# An antibody Fv against a cupin from Paracandidimonas soli

The binder, an antibody Fv, covered a surface of β-strands and adjoining loops on a quercetin dioxygenase-like cupin family protein from Paracandidimonas soli. All structures described here, and every gain, loss or absence of change, were computed rather than measured.

Target sequence: MKSISKLLGILGLAALVPLAQAYDSSKGDFLLQADQLQWEASAKTQRQLVHEDSAYRVKTVRLRIPPNTDLPPHGVKNGYFIATVISGTLQVGFGKTFEDGGLKTLPPGGVFSHPDSQEHYARTGAEPVVLQVTIIEGEKPEQRHAH

Starting Fv: VH: DVQLQESGPSLVKPSQTLSLTCSVTGDSITSGMWSWIRKFPGNRLEYMGYVDYSGDSDYNPSLKSRISITRDTSKNQYYLDLNSVTTEDTATYYCANLKDYYWGQGTLVTVSA VL: DIVLTQSPATLSVTPGNSVSLSCRASQSVNKTLHWYQQKSHESPRLLIKYASQRHSGIPSRFSGSGSGTDFTLSINSVETEDFGMYFCQQGLELPRTFGGGTKLEIK

The predicted pose of the binder on its target:
Amino acid sequence: MKSISKLLGILGLAALVPLAQAYDSSKGDFLLQADQLQWEASAKTQRQLVHEDSAYRVKTVRLRIPPNTDLPPHGVKNGYFIATVISGTLQVGFGKTFEDGGLKTLPPGGVFSHPDSQEHYARTGAEPVVLQVTIIEGEKPEQRHAH
Amino acid sequence: DVQLQESGPSLVKPSQTLSLTCSVTGDSITSGMWSWIRKFPGNRLEYMGYVDYSGDSDYNPSLKSRISITRDTSKNQYYLDLNSVTTEDTATYYCANLKDYYWGQGTLVTVSA
Amino acid sequence: DIVLTQSPATLSVTPGNSVSLSCRASQSVNKTLHWYQQKSHESPRLLIKYASQRHSGIPSRFSGSGSGTDFTLSINSVETEDFGMYFCQQGLELPRTFGGGTKLEIK
């Protein structure tokens, strides 16, 4: 029996079946509509937490980069990430110094990553860009001593 | 579990640099976004800026020329330096992680001759 | 910067009565508007997140509503421990900004 059905039955008044009905993720399953995610400011971007599982050391977020924005070189420390462009067109370059000539265009569906020893920088044009990023924390003892 | 604690002087003279430390326990400052906020007499709150997981900082435009927020990951601490203070900088200073809703106790800093 | 204007600046109330506090944003913050309470000599305490989501451990007499630019914090049947300052805070854009506060005081 799905938790959502149980909750609706127990609560009684849920006979009005809202399309925005929350999915019960207490069992580890989850299903989220895009409009159920809330944006919050995070540095030069806005961020949505999509999902996090500390047992697997994985986190997925969405980032909205405003129009006409440069993001300086950055990366994941002690881990990996994979980034996918959900909407808009991102310019992305690799390196620890922002270089206009290093930017490459990445339209929706495009994917990028690099090792945690490397950094990337980015630029948006006239439209905002939404990325989905999955981050996996590495298990390097010398890099984890501060936890 | 997560605790933030401000430390530093409670009295600073005009034209000096106000320097505060936030000590973080129960979480690592190598993840998240770590901010300074101040509350003036009269209860106005001002977001001052942050240092993020990568060590990058950004600041409220109102303070941009005078402020520096930095960190030391080996001590799990982050810092506020506010240059050239005046009596208008008298406030209670808080370190905070606003994404996860953690606040320090606050420390009152008075700027007077 | 997104300016948050709270009204009234001071609200005098007899315990047991209900009150509403207003926060207006200078531009849409969608639902990314949070409400804090601050009593004397304490750190801000989160009451409501994302306009209407009560934080864990907050009594049900606190509720929030609104979206976009107009937001309301409601306190049903004010209790003596509710007196203090109330701030709204937008988290959609940097710098994060706070309203000027509403002082809730005993009448």

Binder residues carry the prefix H: (heavy chain) or L: (light chain), and target residues carry none. Numbering is sequential along each chain, not by an antibody scheme. The starting Fv served as the first lead.

## H:Tyr50Arg

In CDR-H2, H:Tyr50 rested against Ala43. With arginine there, predicted binding was weaker, and the complex could not be modelled with confidence. A flexible, charged side chain was probably a poor substitute for a ring beside alanine's methyl group.

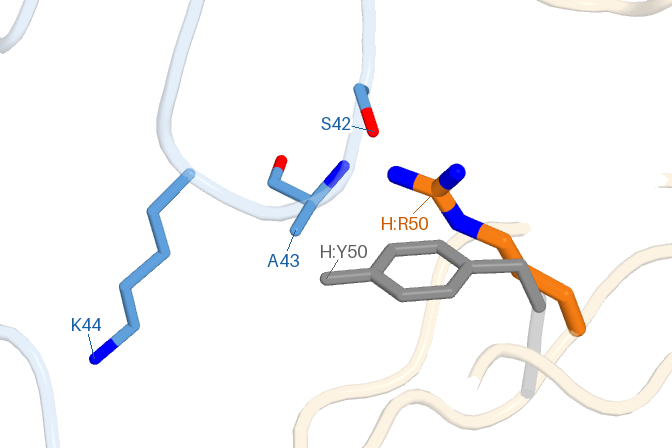
H:Tyr50Arg near Ser42, Ala43 and Lys44, with the old side chain gray, the new one orange and target residues blue. These views use one predicted model apiece and draw its polar contacts as dashes; the text follows the consensus of the predictions, so the two can differ.

## L:Thr32Ala

L:Thr32, in CDR-L1, hydrogen-bonded to the Trp39 backbone and lay against Glu40. Alanine brought a predicted loss. No reliable binding geometry emerged, but alanine lacks both the hydroxyl and the branched bulk of threonine, and either could have mattered.

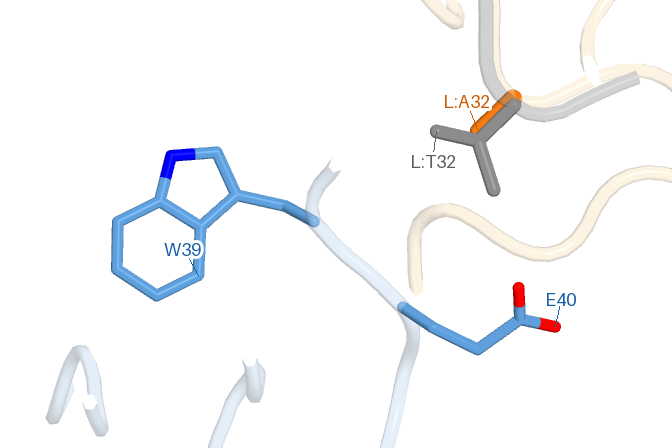
L:Thr32Ala, superimposed on the earlier design's pose, beside Trp39 and Glu40.

## L:Leu92Phe

L:Leu92 of CDR-L3 touched Trp39 and made a backbone hydrogen bond to Gln46. Phenylalanine was expected to reduce affinity. The Fv's placement became uncertain, perhaps because the larger, rigid ring fitted poorly beside the tryptophan.

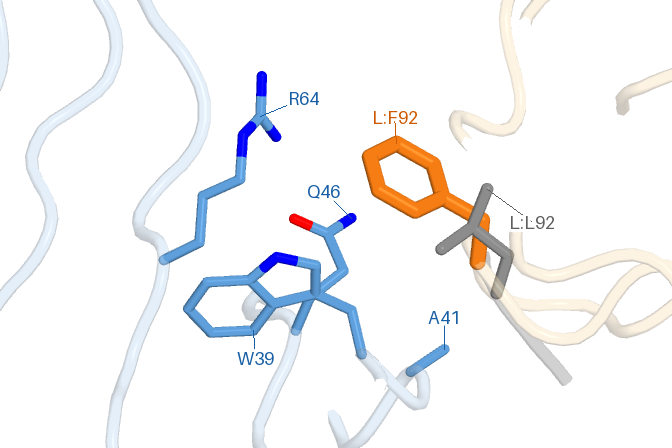
L:Leu92Phe with Trp39, Ala41, Gln46 and Arg64.

## L:Arg96Lys

Also in CDR-L3, L:Arg96 lay against Glu40, formed a salt bridge with it and hydrogen-bonded to the Ala41 backbone. Lysine produced a large predicted gain, and this variant became the current lead.

Lysine kept both polar interactions and packed against Ala41, while H:Asp52 gained contact with Ala43 and a salt bridge to Lys44. The slimmer cation may have let both chains settle more closely onto the target.

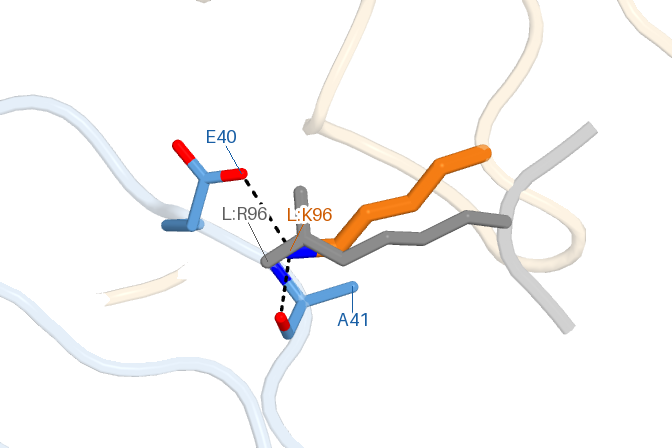
L:Arg96Lys beside Glu40 and Ala41.

## H:Ser31Phe

H:Ser31, in CDR-H1, had no consistent partner on the target. Predicted binding was weaker with phenylalanine. The ring reached Gly75, Val76 and Lys77, and H:Lys99 met Ser42, but the salt bridge from H:Asp52 to Lys44 disappeared. The added packing apparently did not repay that loss.

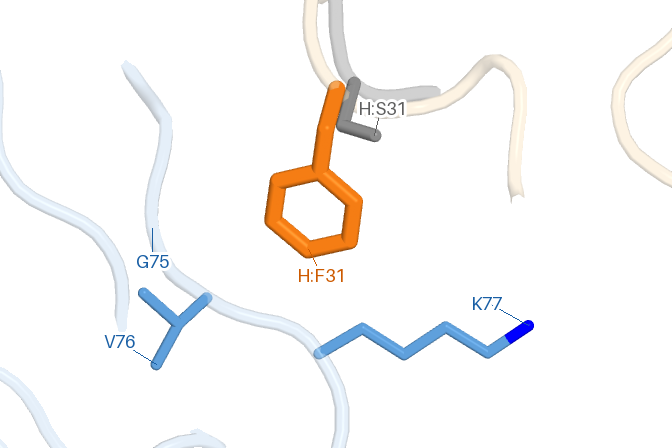
H:Ser31Phe with Gly75, Val76 and Lys77.

## H:Asp52Ser and H:Asp56Ser

Both CDR-H2 aspartates formed salt bridges with Lys44, and H:Asp52 also touched Ala43. Replacing the pair with serines caused a large predicted loss.

H:Ser52 only grazed Ala43 and H:Ser56 made no lasting contact, although H:Met33 now reached Ala43. Removing the charges around Lys44 was the likely cause, but the share of each substitution could not be separated.

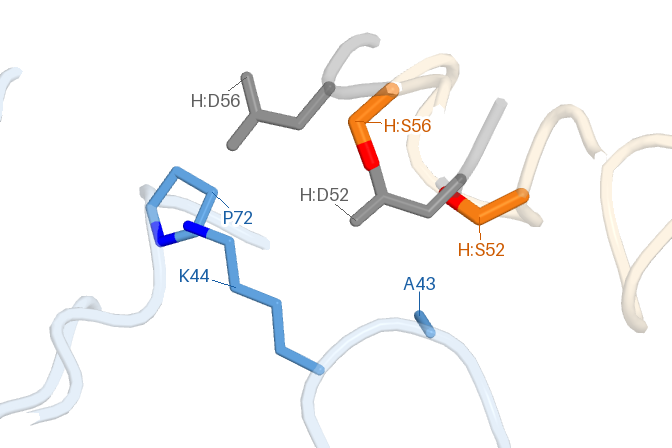
H:Asp52Ser and H:Asp56Ser near Ala43, Lys44 and Pro72.

## L:Leu92Asn and L:Leu94Tyr

In CDR-L3, L:Leu92 contacted Trp39 and Gln46, while L:Leu94 lay against Ala41. Together, asparagine and tyrosine were expected to reduce affinity greatly. No dependable model of the complex resulted. Lost nonpolar packing at the first position and crowding at the second were both plausible.

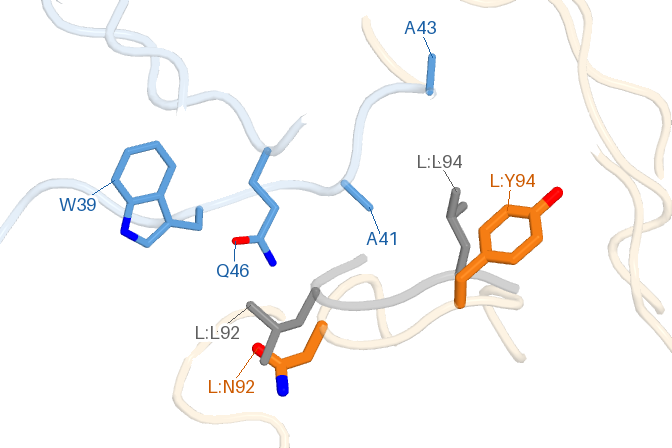
L:Leu92Asn and L:Leu94Tyr, overlaid on the earlier design's pose, with Trp39, Ala41, Ala43 and Gln46.

## H:Tyr50Thr

This variant exchanged the ring of H:Tyr50, which covered Ala43, for threonine. Predicted binding was far weaker.

Threonine held no steady contact, and the Fv shifted. H:Asp58 met Ala43, but both salt bridges to Lys44 broke and H:Tyr53 left His74. Taken with the arginine variant, this suggested that the tyrosine ring helped position CDR-H2.

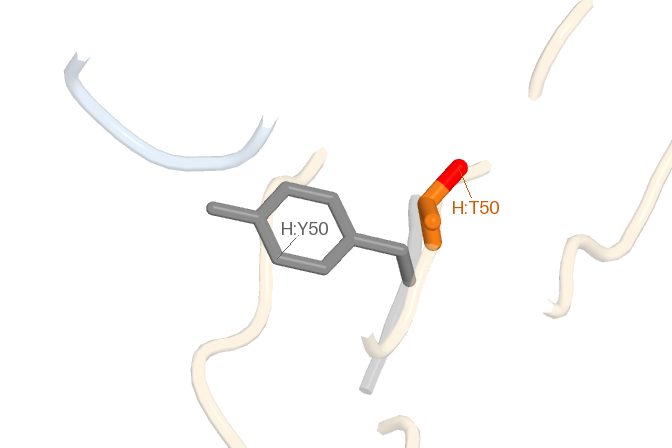
H:Tyr50Thr, with the old binder superimposed on the new pose and no target residue near enough to draw.

## L:Lys31Ser and L:Gly91Arg

L:Lys31 of CDR-L1 touched Gln38, and L:Gly91 of CDR-L3 shared a backbone-to-backbone hydrogen bond with Ala41. The double substitution gave a large predicted loss and left the binding mode unresolved. Arginine may not have fitted where the two backbones approached so closely, though neither change was examined alone.

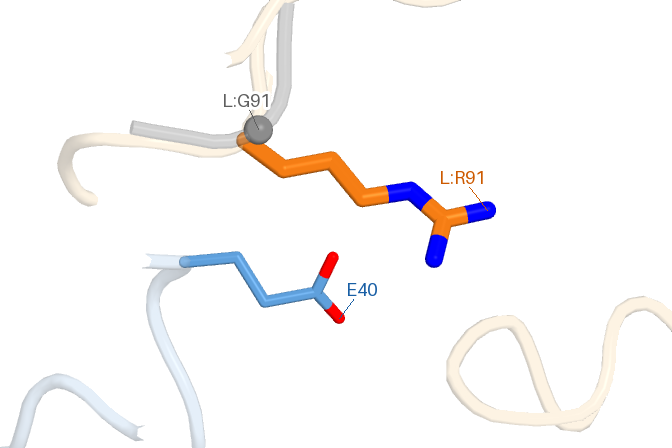
L:Gly91Arg near Glu40.

## H:Met33His

H:Met33, in CDR-H1, leaned on Ser42. Histidine made predicted binding much weaker. It formed a hydrogen bond to Ser42, yet H:Asp52 lost Ala43 and both salt bridges to Lys44 vanished. The rigid, polar ring probably disturbed a fit that pliable methionine had allowed.

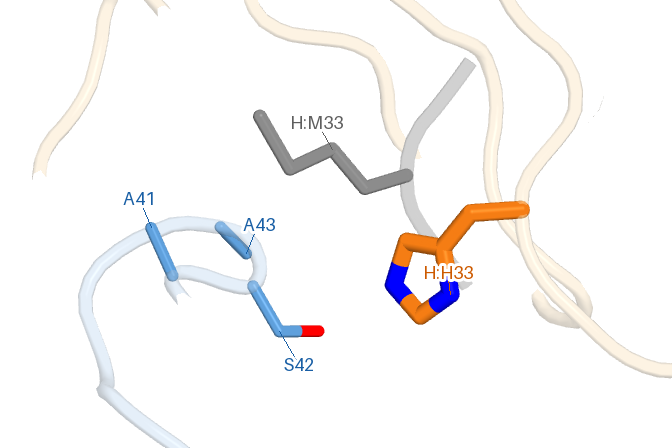
H:Met33His with Ala41, Ser42 and Ala43.

## H:Lys99Asn

H:Lys99 of CDR-H3 lay against Arg47, its positive charge close to those of Arg47 and Lys59. Asparagine was expected to enhance affinity and joined L:Lys96 in the current lead.

H:Asn99 still touched Arg47, made a backbone hydrogen bond to it, and hydrogen-bonded to Ser42 and the Ala41 backbone. H:Asp100 gained a salt bridge to Arg47, H:Met33 reached Ala43, and H:Tyr53 moved from His74 to Leu71. Trading repulsion for hydrogen bonds seemingly outweighed two losses: the bridge from H:Asp52 to Lys44 and the packing of L:Leu92 against Trp39.

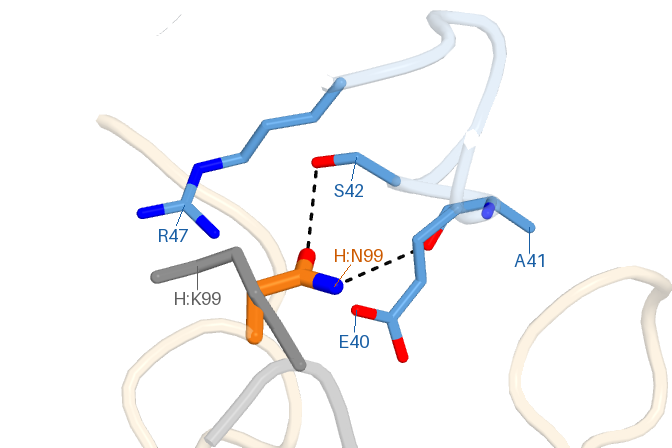
H:Lys99Asn among Glu40, Ala41, Ser42 and Arg47.

## L:Ser56His

L:Ser56, in CDR-L2, hydrogen-bonded to the target's Ser54. Histidine left predicted binding essentially unchanged and was not retained. It rested against Ser54 instead, suggesting that either kind of contact served about equally well.

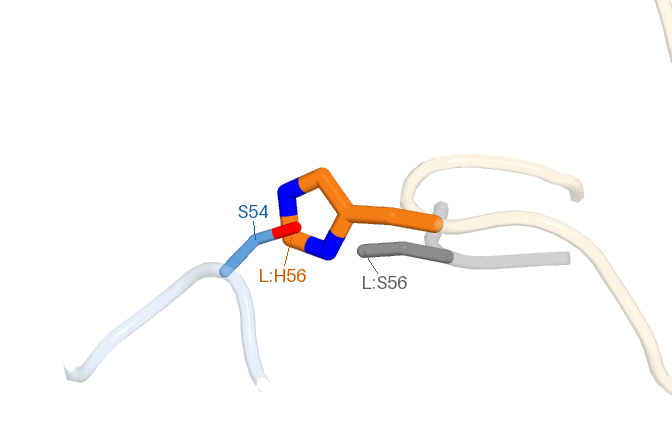
L:Ser56His beside the target's Ser54.

## H:Ser31Phe and L:Thr32Val

H:Ser31 still lacked a steady partner, while L:Thr32 bonded to the Trp39 backbone and touched Glu40. With phenylalanine and valine, predicted binding was stronger, and both entered the current lead.

This time the ring lay against Leu63, Leu71 and His74. Valine gave up the hydrogen bond but stayed against Glu40, preserving the branched shape that alanine had lacked. H:Asp52 regained its bridge to Lys44, and H:Asp1 added a backbone hydrogen bond to Glu137.

The two leucines plausibly suited the ring better than its earlier site had. However, both L:Val32 and H:Asn99 were new since phenylalanine was first tried, so the gain could not be assigned to one substitution.

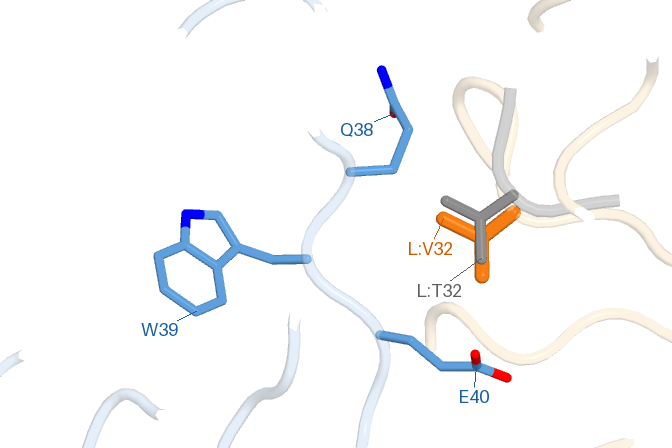
L:Thr32Val with Gln38, Trp39 and Glu40.

## H:Asp100Tyr

H:Asp100 of CDR-H3 formed salt bridges with Arg47 and Lys59. A large predicted loss followed its replacement by tyrosine.

The new residue hydrogen-bonded to Arg47 and touched Leu49, Lys59 and Val61, and other heavy-chain rings gained contacts too. However, H:Asn99 lost its backbone bond to Arg47, H:Asp56 its packing against Lys44, and L:Lys49 its contact with Leu49. Extra surface probably could not replace a negative charge between two basic residues.

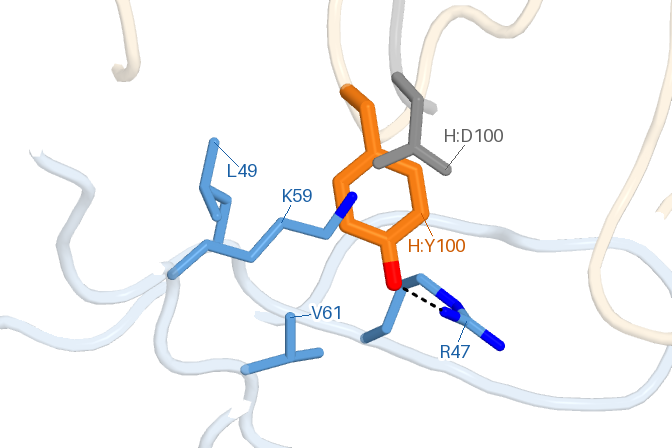
H:Asp100Tyr with Arg47, Leu49, Lys59 and Val61.

## L:Arg54Ser

L:Arg54, in CDR-L2, made no persistent contact with the target. Serine was about neutral for predicted binding, so the current lead stood. It found no partner either, consistent with a position outside the interface.

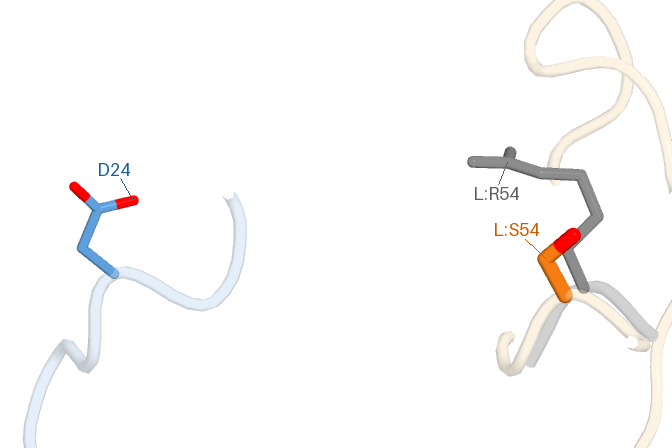
L:Arg54Ser with the target's Asp24.

## The final design

The best design combined H:Ser31Phe, H:Lys99Asn, L:Thr32Val and L:Arg96Lys. Its predicted binding was far stronger than that of the starting Fv, and its interface was modelled with confidence.

Final Fv: VH: DVQLQESGPSLVKPSQTLSLTCSVTGDSITFGMWSWIRKFPGNRLEYMGYVDYSGDSDYNPSLKSRISITRDTSKNQYYLDLNSVTTEDTATYYCANLNDYYWGQGTLVTVSA VL: DIVLTQSPATLSVTPGNSVSLSCRASQSVNKVLHWYQQKSHESPRLLIKYASQRHSGIPSRFSGSGSGTDFTLSINSVETEDFGMYFCQQGLELPKTFGGGTKLEIK

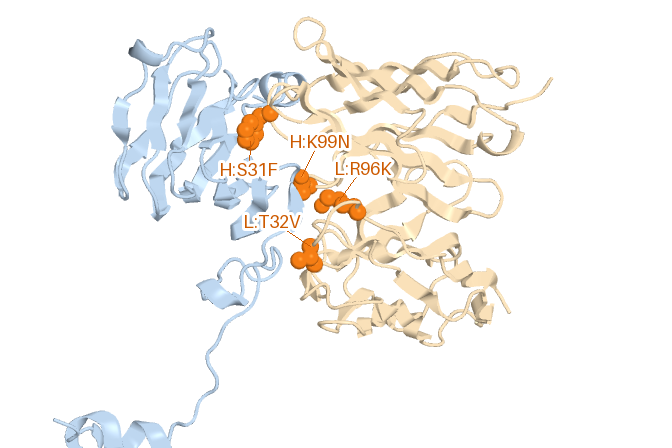
The final complex, with the target pale blue, the binder pale orange and side chains that differ from the start as orange spheres.

## What the target favored

The predictions favored a binder matched to the charges and exposed backbone from Glu40 to Arg47. Glu40 paired with a cation at L:96, better lysine than arginine, and Ala41 bonded to the backbone of L:Gly91. Lys44 was best met by aspartates at H:52 and H:56. Arg47 and Lys59 favored aspartate at H:100, next to a neutral hydrogen-bonding residue rather than a cation at H:99.

Around this polar core, the models preferred tyrosine at H:50, methionine at H:33, a β-branched residue at L:32, and leucines at L:92 and, less certainly, L:94. Phenylalanine at H:31 was favored only in the company of H:Asn99 and L:Val32. L:54 and L:56 tolerated the substitutions tried.

The predictions argued against removing the paired acidic side chains, and against adding a hydrogen bond or aromatic contact at the cost of existing salt bridges when no repulsion was relieved in return.